Q: The target is a phosphopantetheine-binding protein from Nocardia, or possibly one domain of it: MSERSLSGTAAETIVREALRGFADEAQIRGIEPDEPIREILELDSIDYLTFVERVSAALGERIDEEQYPPVATIRSWTQLVGEMGGGPGDQAPADGDR

The starting minibinder is: SPEERLEELAEEYAELGLEELAEDNMRVIERIAARIGDEELLREFYEEAEKHMERRIRMAERRRAAQ

This is the structural model for those sequences.
């Protein structure tokens, strides 16, 4: 098992795939890790919530607004996704208040 | 009605090959609308949602036309 519970590559893929439709696939692949995605893709509040819901669905976890990175980038969202997806295999739902 | 207008706009997304994005946008819009109890705020929200979808459609049309 890697030190990360969800690999950085898998986490990054979730984040980039959640941006599908907002730009061409090549544009999404070319976003640099620290570029502000809300600005470069012109995401308004509905778009951003759509992105978050896509990430949440891919993880199977609710993402509360308090958890959103202060600056939305591929890097910051990938870090969040890796952290949340890292529960050791299906974390017991006994604490499933999410 | 605003609901009818949003559905028409979702069909335009589908014609541009963006049906999944339209469905995801609509789900978010409906979730927000369900939490608004004030009729005037709800109407204002639907007007903003229409502008949102129209803007996205124009962006997608420009992208497609540039191919």
């Amino acid at each position: 098992m890697s030190e990360r519970s969800l690999s950085g590559t898998a986490a990054e893929t979730i984040v980039r795939e959640a941006l599908r439709g907002f730009a061409d696939e090549a544009q999404i692949r070319g976003i640099e890790p620290d570029e502000p995605i809300r600005e470069i893709l012109e995401l308004d509040s509905i778009d951003y919530l759509t992105f978050v819901e896509r990430v949440s669905a891919a993880l199977g976890e609710r993402i509360d607004e308090e958890q959103y990175p202060p600056v939305a980038t591929i890097r910051s969202w990938t870090q969040l996704v890796g952290e949340m997806g890292g529960g050791p295999g299906d974390q017991a739902p006994a604490d499933g208040d999410r | 009605s605003p609901e009818e207008r949003l559905e028409e706009l979702a069909e335009e997304y589908a014609e541009l090959g963006l049906e999944e994005l339209a469905e995801d946008n609509m789900r978010v819009i409906e979730r927000i609308a369900a939490r608004i109890g004030d009729e005037e705020l709800l109407r204002e929200f639907y007007e903003e949602a229409e502008k949102h979808m129209e803007r996205r459609i124009r962006m997608a049309e420009r992208r497609r036309a540039a191919q």

How does it sit on the target?

A: Every structure here, and every effect on binding, comes from calculation rather than experiment. The binder's loop residue L18 rests on target G21. Along helix 2, L21, V28 and I29 make packing contacts, N25 forms a hydrogen bond, and E20, D24 and R31 pair with target R20, R54 and E53. Helix 3 brings H52, R56 and M59 to the acidic patch of target E42, D44 and D47, while R63 reaches target G21 and A23.

Q: The first trial makes E39P and E48Y in helix 3, where neither glutamate steadily touches the target. Does binding survive intact?

A: Yes, and it is predicted to improve, so this becomes the incumbent, the design that further replacements build on. Y48 hydrogen-bonds to target D44 and lies against I46, while P39 makes no steady contact. The tyrosine is a plausible contributor, but neither replacement is tested alone.

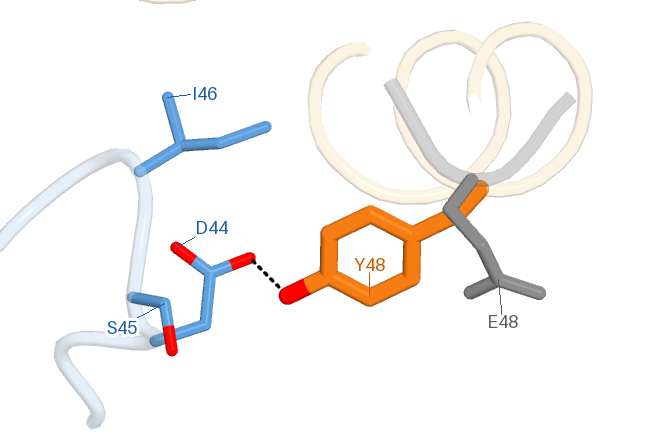
E48Y beside target D44, S45 and I46, with the old side chain gray, the new one orange and target residues blue. Here and below, any dashes link polar atoms that lie close in one sampled model; the text counts only contacts that most of the models share.

Q: E20 forms a salt bridge with target R20. R56 forms one with target D47, rests on F22 and hydrogen-bonds to the backbone of L41 and E42. Do E20D and R56Y make this a weaker binder?

A: Yes, far weaker in the prediction. No reliable bound arrangement emerges, so the new contacts are unknown. Tyrosine cannot reproduce arginine's charged network, and the shorter aspartate may also contribute.

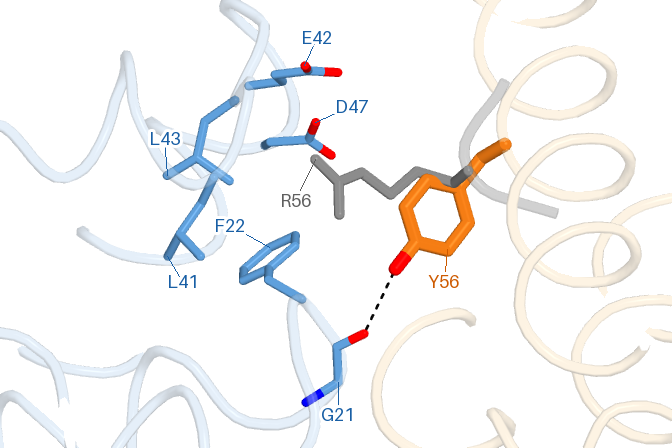
R56Y with target F22, L41, E42 and D47.

Q: Could you tell me whether E20Q with V28L weakens binding? E20 pairs with target R20, and V28 nestles against target L49, T50 and E53.

A: Yes, predicted binding is much weaker. L28 keeps the same neighbours, Q20 only grazes target R54, and Y48 loses its hydrogen bond to target D44. The missing salt bridge or leucine's extra bulk could be responsible.

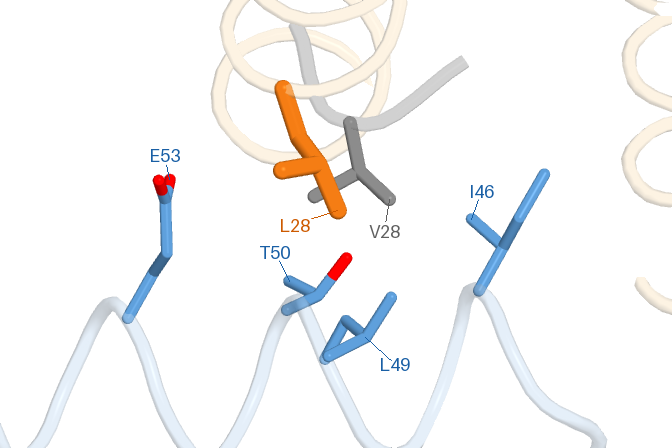
V28L with target L49, T50 and E53.

Q: L21 covers target G21 and F22, while A49 just brushes target I46. True or false: L21N with A49M makes a weaker binder.

A: True, it is modelled as far weaker. N21 keeps target G21 and hydrogen-bonds to R54, but leaves F22. M49 settles on target I46 as I29 loses it, and R55 gains packing on target E42. These additions may not repay the lost hydrophobic contacts.

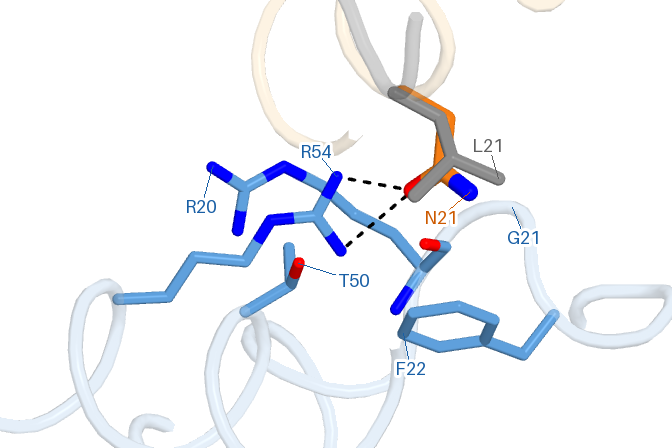
L21N with target G21, F22 and R54.

Q: R56Y with R63I replaces the arginines at target D47 and A23, respectively. True or false: this variant would outperform the incumbent.

A: False, it is expected to underperform badly, and its placement on the target is uncertain. Both trials containing R56Y end this way, which casts suspicion on losing R56 without isolating it.

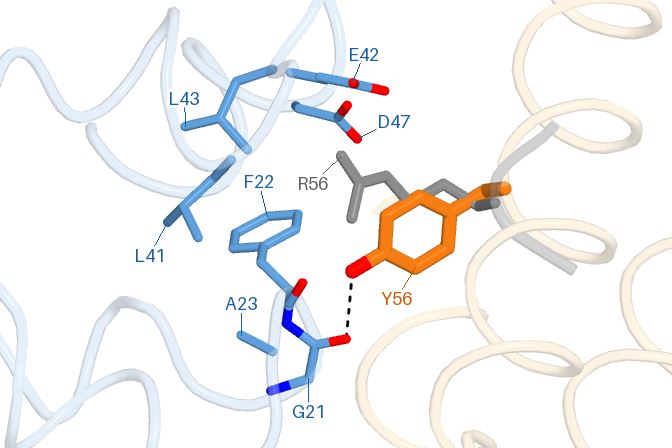
R56Y with target F22, A23, E42 and D47.

Q: H52 hydrogen-bonds to target D44 and touches I46. R55 bonds to the backbone of target E42 and pairs with E42, D44 and D47. Could H52Y with R55N weaken the interaction?

A: Yes, it is predicted to weaken greatly. Y52 presses on target D44, I46 and D47, hydrogen-bonding to the last. N55 has no lasting contact, and R56 loses its backbone bond to target E42. The larger ring may disturb this patch just as a favorable charge disappears.

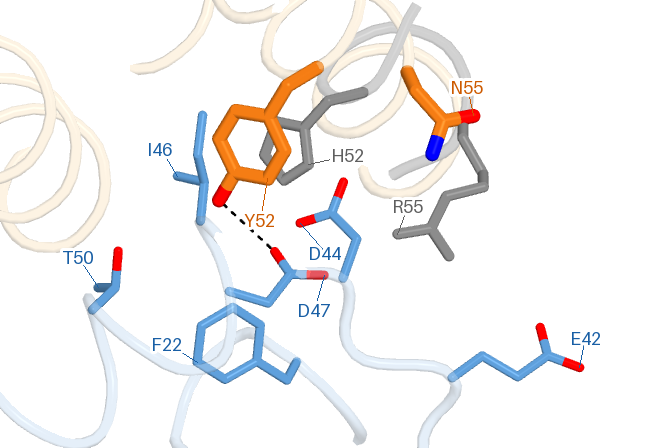
H52Y and R55N with target E42, D44, I46 and D47.

Q: R55K alters that same salt-bridging arginine, and R63T the one resting on target A23. Does binding survive the pair intact?

A: No, computed binding weakens. K55 only skims target E42 and D44, and T63 meets target D24. Lysine keeps the charge but seems unable to match arginine's spread of contacts, though either replacement could carry the cost.

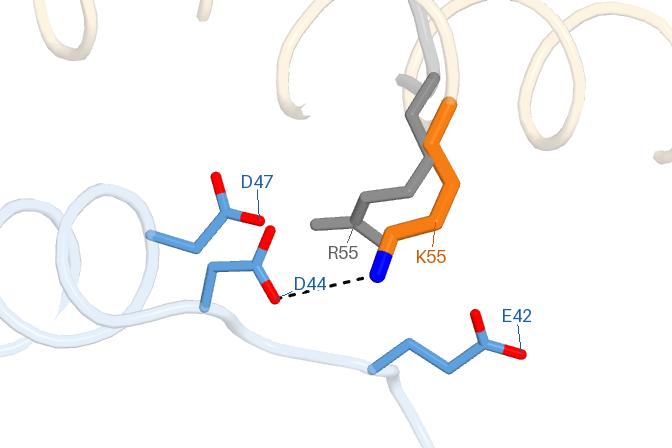
R55K with target E42, D44 and D47.

Q: L21 and R56 both touch target F22, and R56 also holds target D47 and the nearby loop backbone. Do L21Q and R56Q make a weaker binder?

A: Yes, far weaker by prediction, with no dependable bound structure to inspect. Glutamine offers neither leucine's hydrophobic surface nor arginine's charge, so both losses may matter.

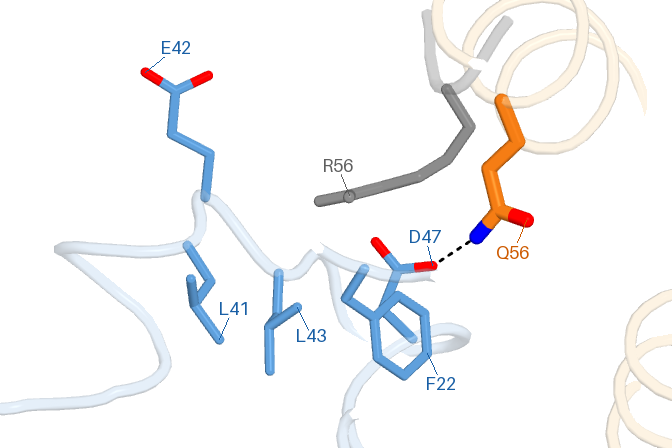
R56Q with target F22, L41, E42 and D47.

Q: N25 hydrogen-bonds to target T50, and I32 lightly touches target L49. I wonder whether N25V with I32V weakens binding.

A: It is predicted to be stronger, in fact, and both replacements join the incumbent. V25 packs against target T50, V32 still just reaches target L49, and I29 slips off target I46. Threonine has a methyl group as well as a hydroxyl, so a nonpolar partner may suit it, although the two effects are not separated.

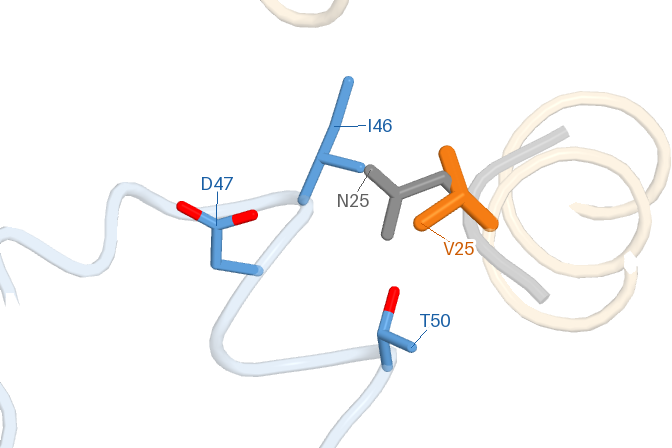
N25V with target I46, D47 and T50.

Q: The binder's L41 has no steady target contact, while H52 now hydrogen-bonds to target D44 and D47 and touches I46. True or false: L41E with H52S would outperform the incumbent.

A: True, according to the prediction, and both are carried forward. E41 stays out of the interface, and S52 retains the bond to target D44 and the contact with I46. I29 regains target I46, while Y48 trades its bond to target D44 for packing on S45. A smaller residue at 52 may let the helices settle better, though E41 could contribute indirectly.

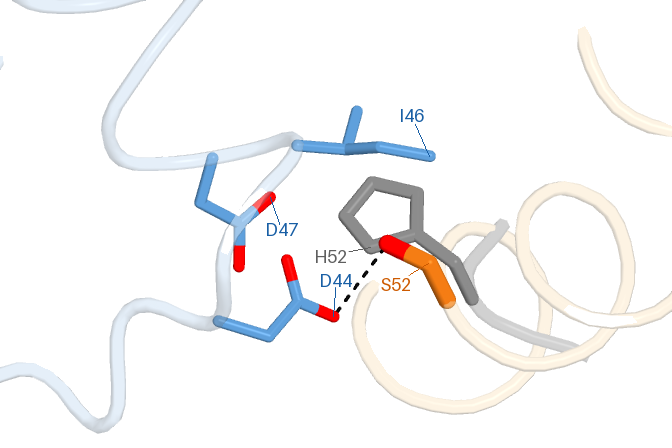
H52S with target D44, I46 and D47.

Q: L21 sits on target G21 and F22, and the binder's D24 pairs with target R54. True or false: L21W with D24S makes a weaker binder.

A: True, modelled binding falls sharply. W21 additionally reaches target T50, and S24 touches target R54 without a salt bridge. E20 and R27 gain pairings with target R54 and E53, but I29 loses target I46 and R63 its bond to target G21. Tryptophan's bulk and the lost charge may shift the fit.

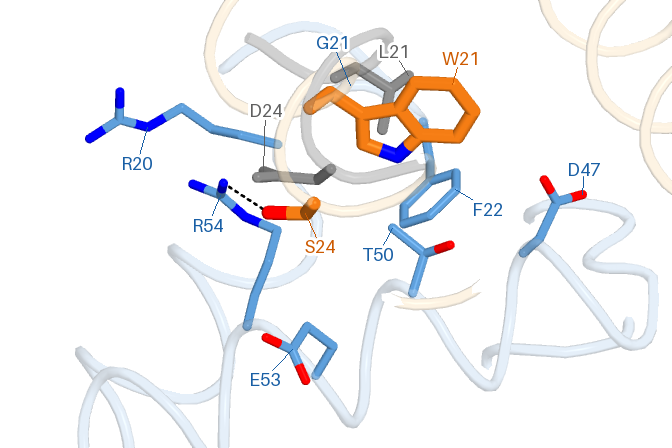
L21W and D24S with target G21, F22, T50 and R54.

Q: Could L21E with V28E weaken the interaction? The old residues cover target G21 and F22, and target L49, T50 and E53.

A: Yes, a large loss is predicted. E21 keeps only target G21, while E28 touches target T50 and the like-charged E53. L18, E20 and V25 also lose their contacts. Charge repulsion and the cost of burying carboxylates are likely reasons.

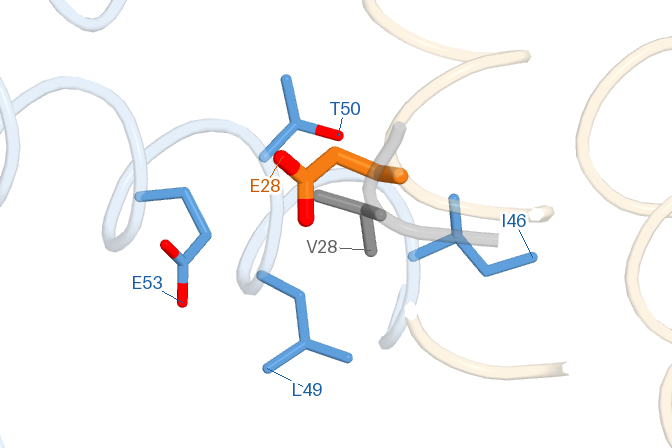
V28E with target L49, T50 and E53.

Q: D24S again replaces the partner of target R54, now alongside Q67I at the binder's tail, which has no steady contact. Does binding survive intact?

A: No, it is expected to weaken. S24 scarcely reaches target T50 and R54, I67 stays clear, and E20 switches from target R20 to R54. Losing the aspartate's salt bridge seems the likelier cause.

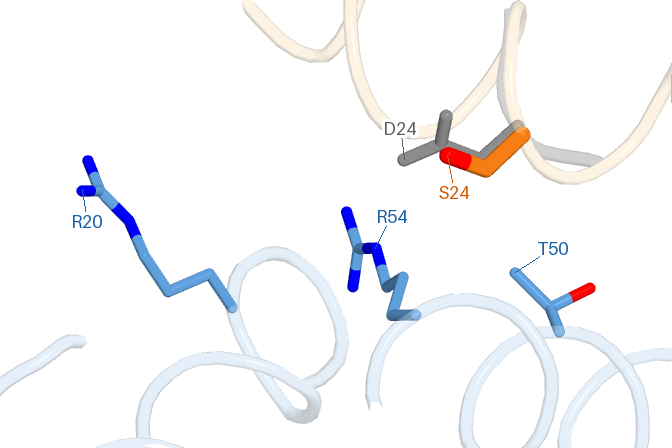
D24S with target R20, T50 and R54.

Q: R55 engages target D44, D47 and the E42 backbone. R63 bonds to the backbone of target G21 and touches target A23 and D24. Do R55A and R63Y make a weaker binder?

A: No, predicted binding is about unchanged, and the incumbent stays. A55 has no steady contact, and Y63 merely brushes target Q27. The contacts do not explain why this pair is tolerated when R55K with R63T is not.

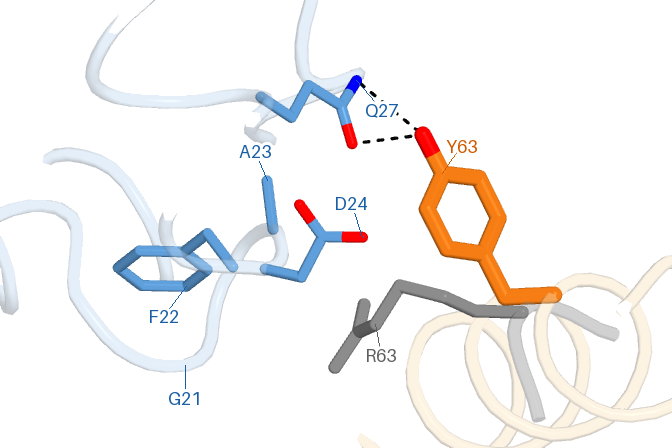
R63Y with target G21, A23, D24 and Q27.

Q: Y48 lies on target S45 and I46, bonding to the S45 backbone, and M59 rests on target E42. Might you tell me if Y48R with M59H weakens binding?

A: It is computed to be roughly equivalent, and neither is kept. R48 hardly touches target I46, while H59 still meets target E42. Perhaps a positive charge near this acidic surface offsets the lost ring contacts.

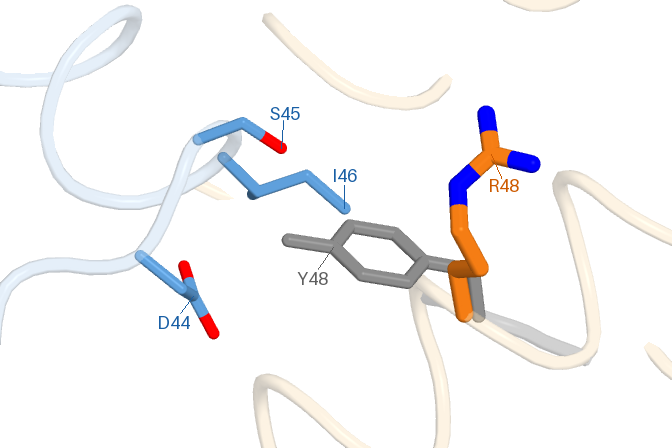
Y48R with target D44, S45 and I46.

Q: S52 bonds to target D44 and touches I46, and M59 contacts target E42. True or false: S52G with M59L makes a weaker binder.

A: False; predicted binding barely shifts, and the incumbent stands. G52 only grazes target D44, L59 keeps target E42, and Y48 gains a hydrogen bond to target S45. Smallness may matter more at 52 than the hydroxyl does.

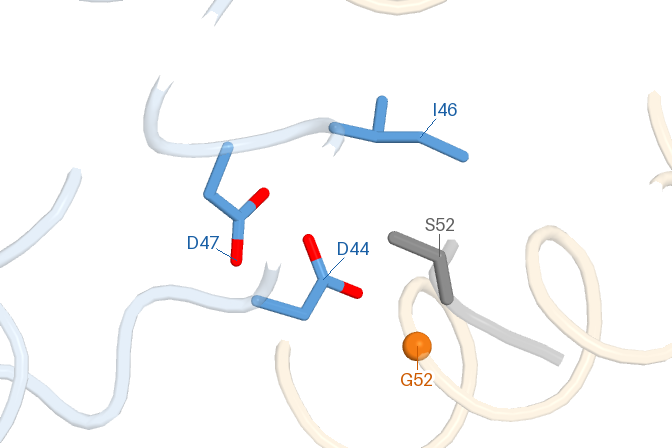
S52G with target D44, I46 and D47.

Q: L18 rests on target G21, and V28 on target L49, T50 and E53. True or false: L18A with V28G would outperform the incumbent.

A: False, it is predicted to fall far short. A18 loses steady contact, and G28 only skims target L49 and E53. Both remove hydrophobic surface, and glycine may also loosen helix 2.

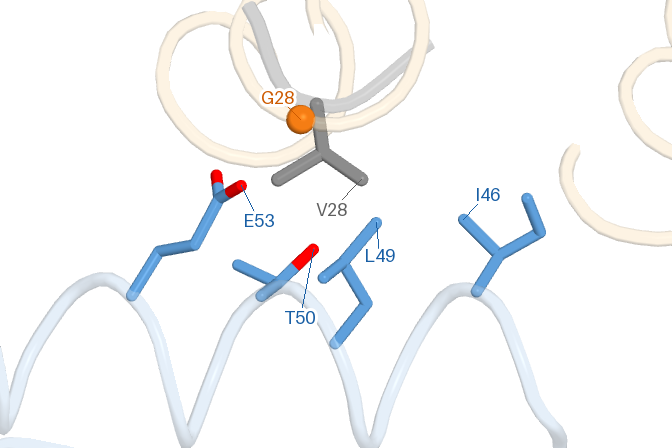
V28G with target L49, T50 and E53.

Q: Which design comes out best overall?

A: The one carrying N25V, I32V, E39P, L41E, E48Y and H52S. It is predicted to bind far better than the start, with a confidently modelled interface: SPEERLEELAEEYAELGLEELAEDVMRVIERVAARIGDPEELREFYEYAEKSMERRIRMAERRRAAQ

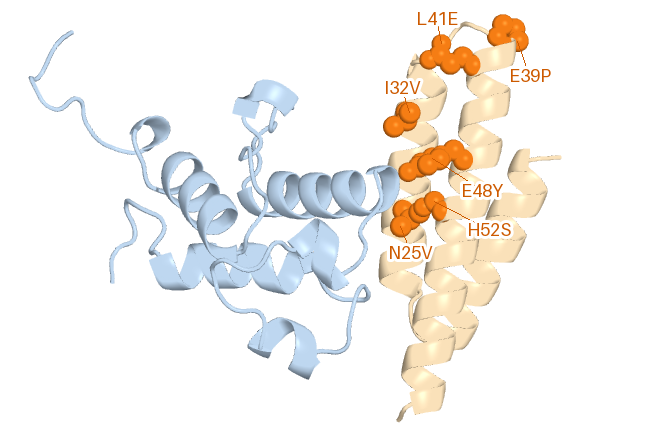
The final complex, with the target pale blue, the binder pale orange and side chains that differ from the start as orange spheres.

Q: What does this target want from a binder?

A: The replacements all come in pairs, so preferences at single positions are inferences. On helix 2, the predictions favor closely fitted hydrophobic residues: leucine at 21 over target G21 and F22, helped by the loop's L18, and valines at 25 and 28 around target T50. They also favor acidic residues at 20 and 24, facing target R20 and R54.

On helix 3, they favor arginine at 56, which links target D47, F22 and the backbone of L41 and E42, and a small residue at 52 beside target D44. Tyrosine at 48 fits against target S45 and I46, though positions 48, 55, 59 and 63 each tolerate some change.

The predictions disfavor variants that remove R56, put a polar residue or tryptophan at 21, place tyrosine at 52, or make position 28 larger, acidic or glycine.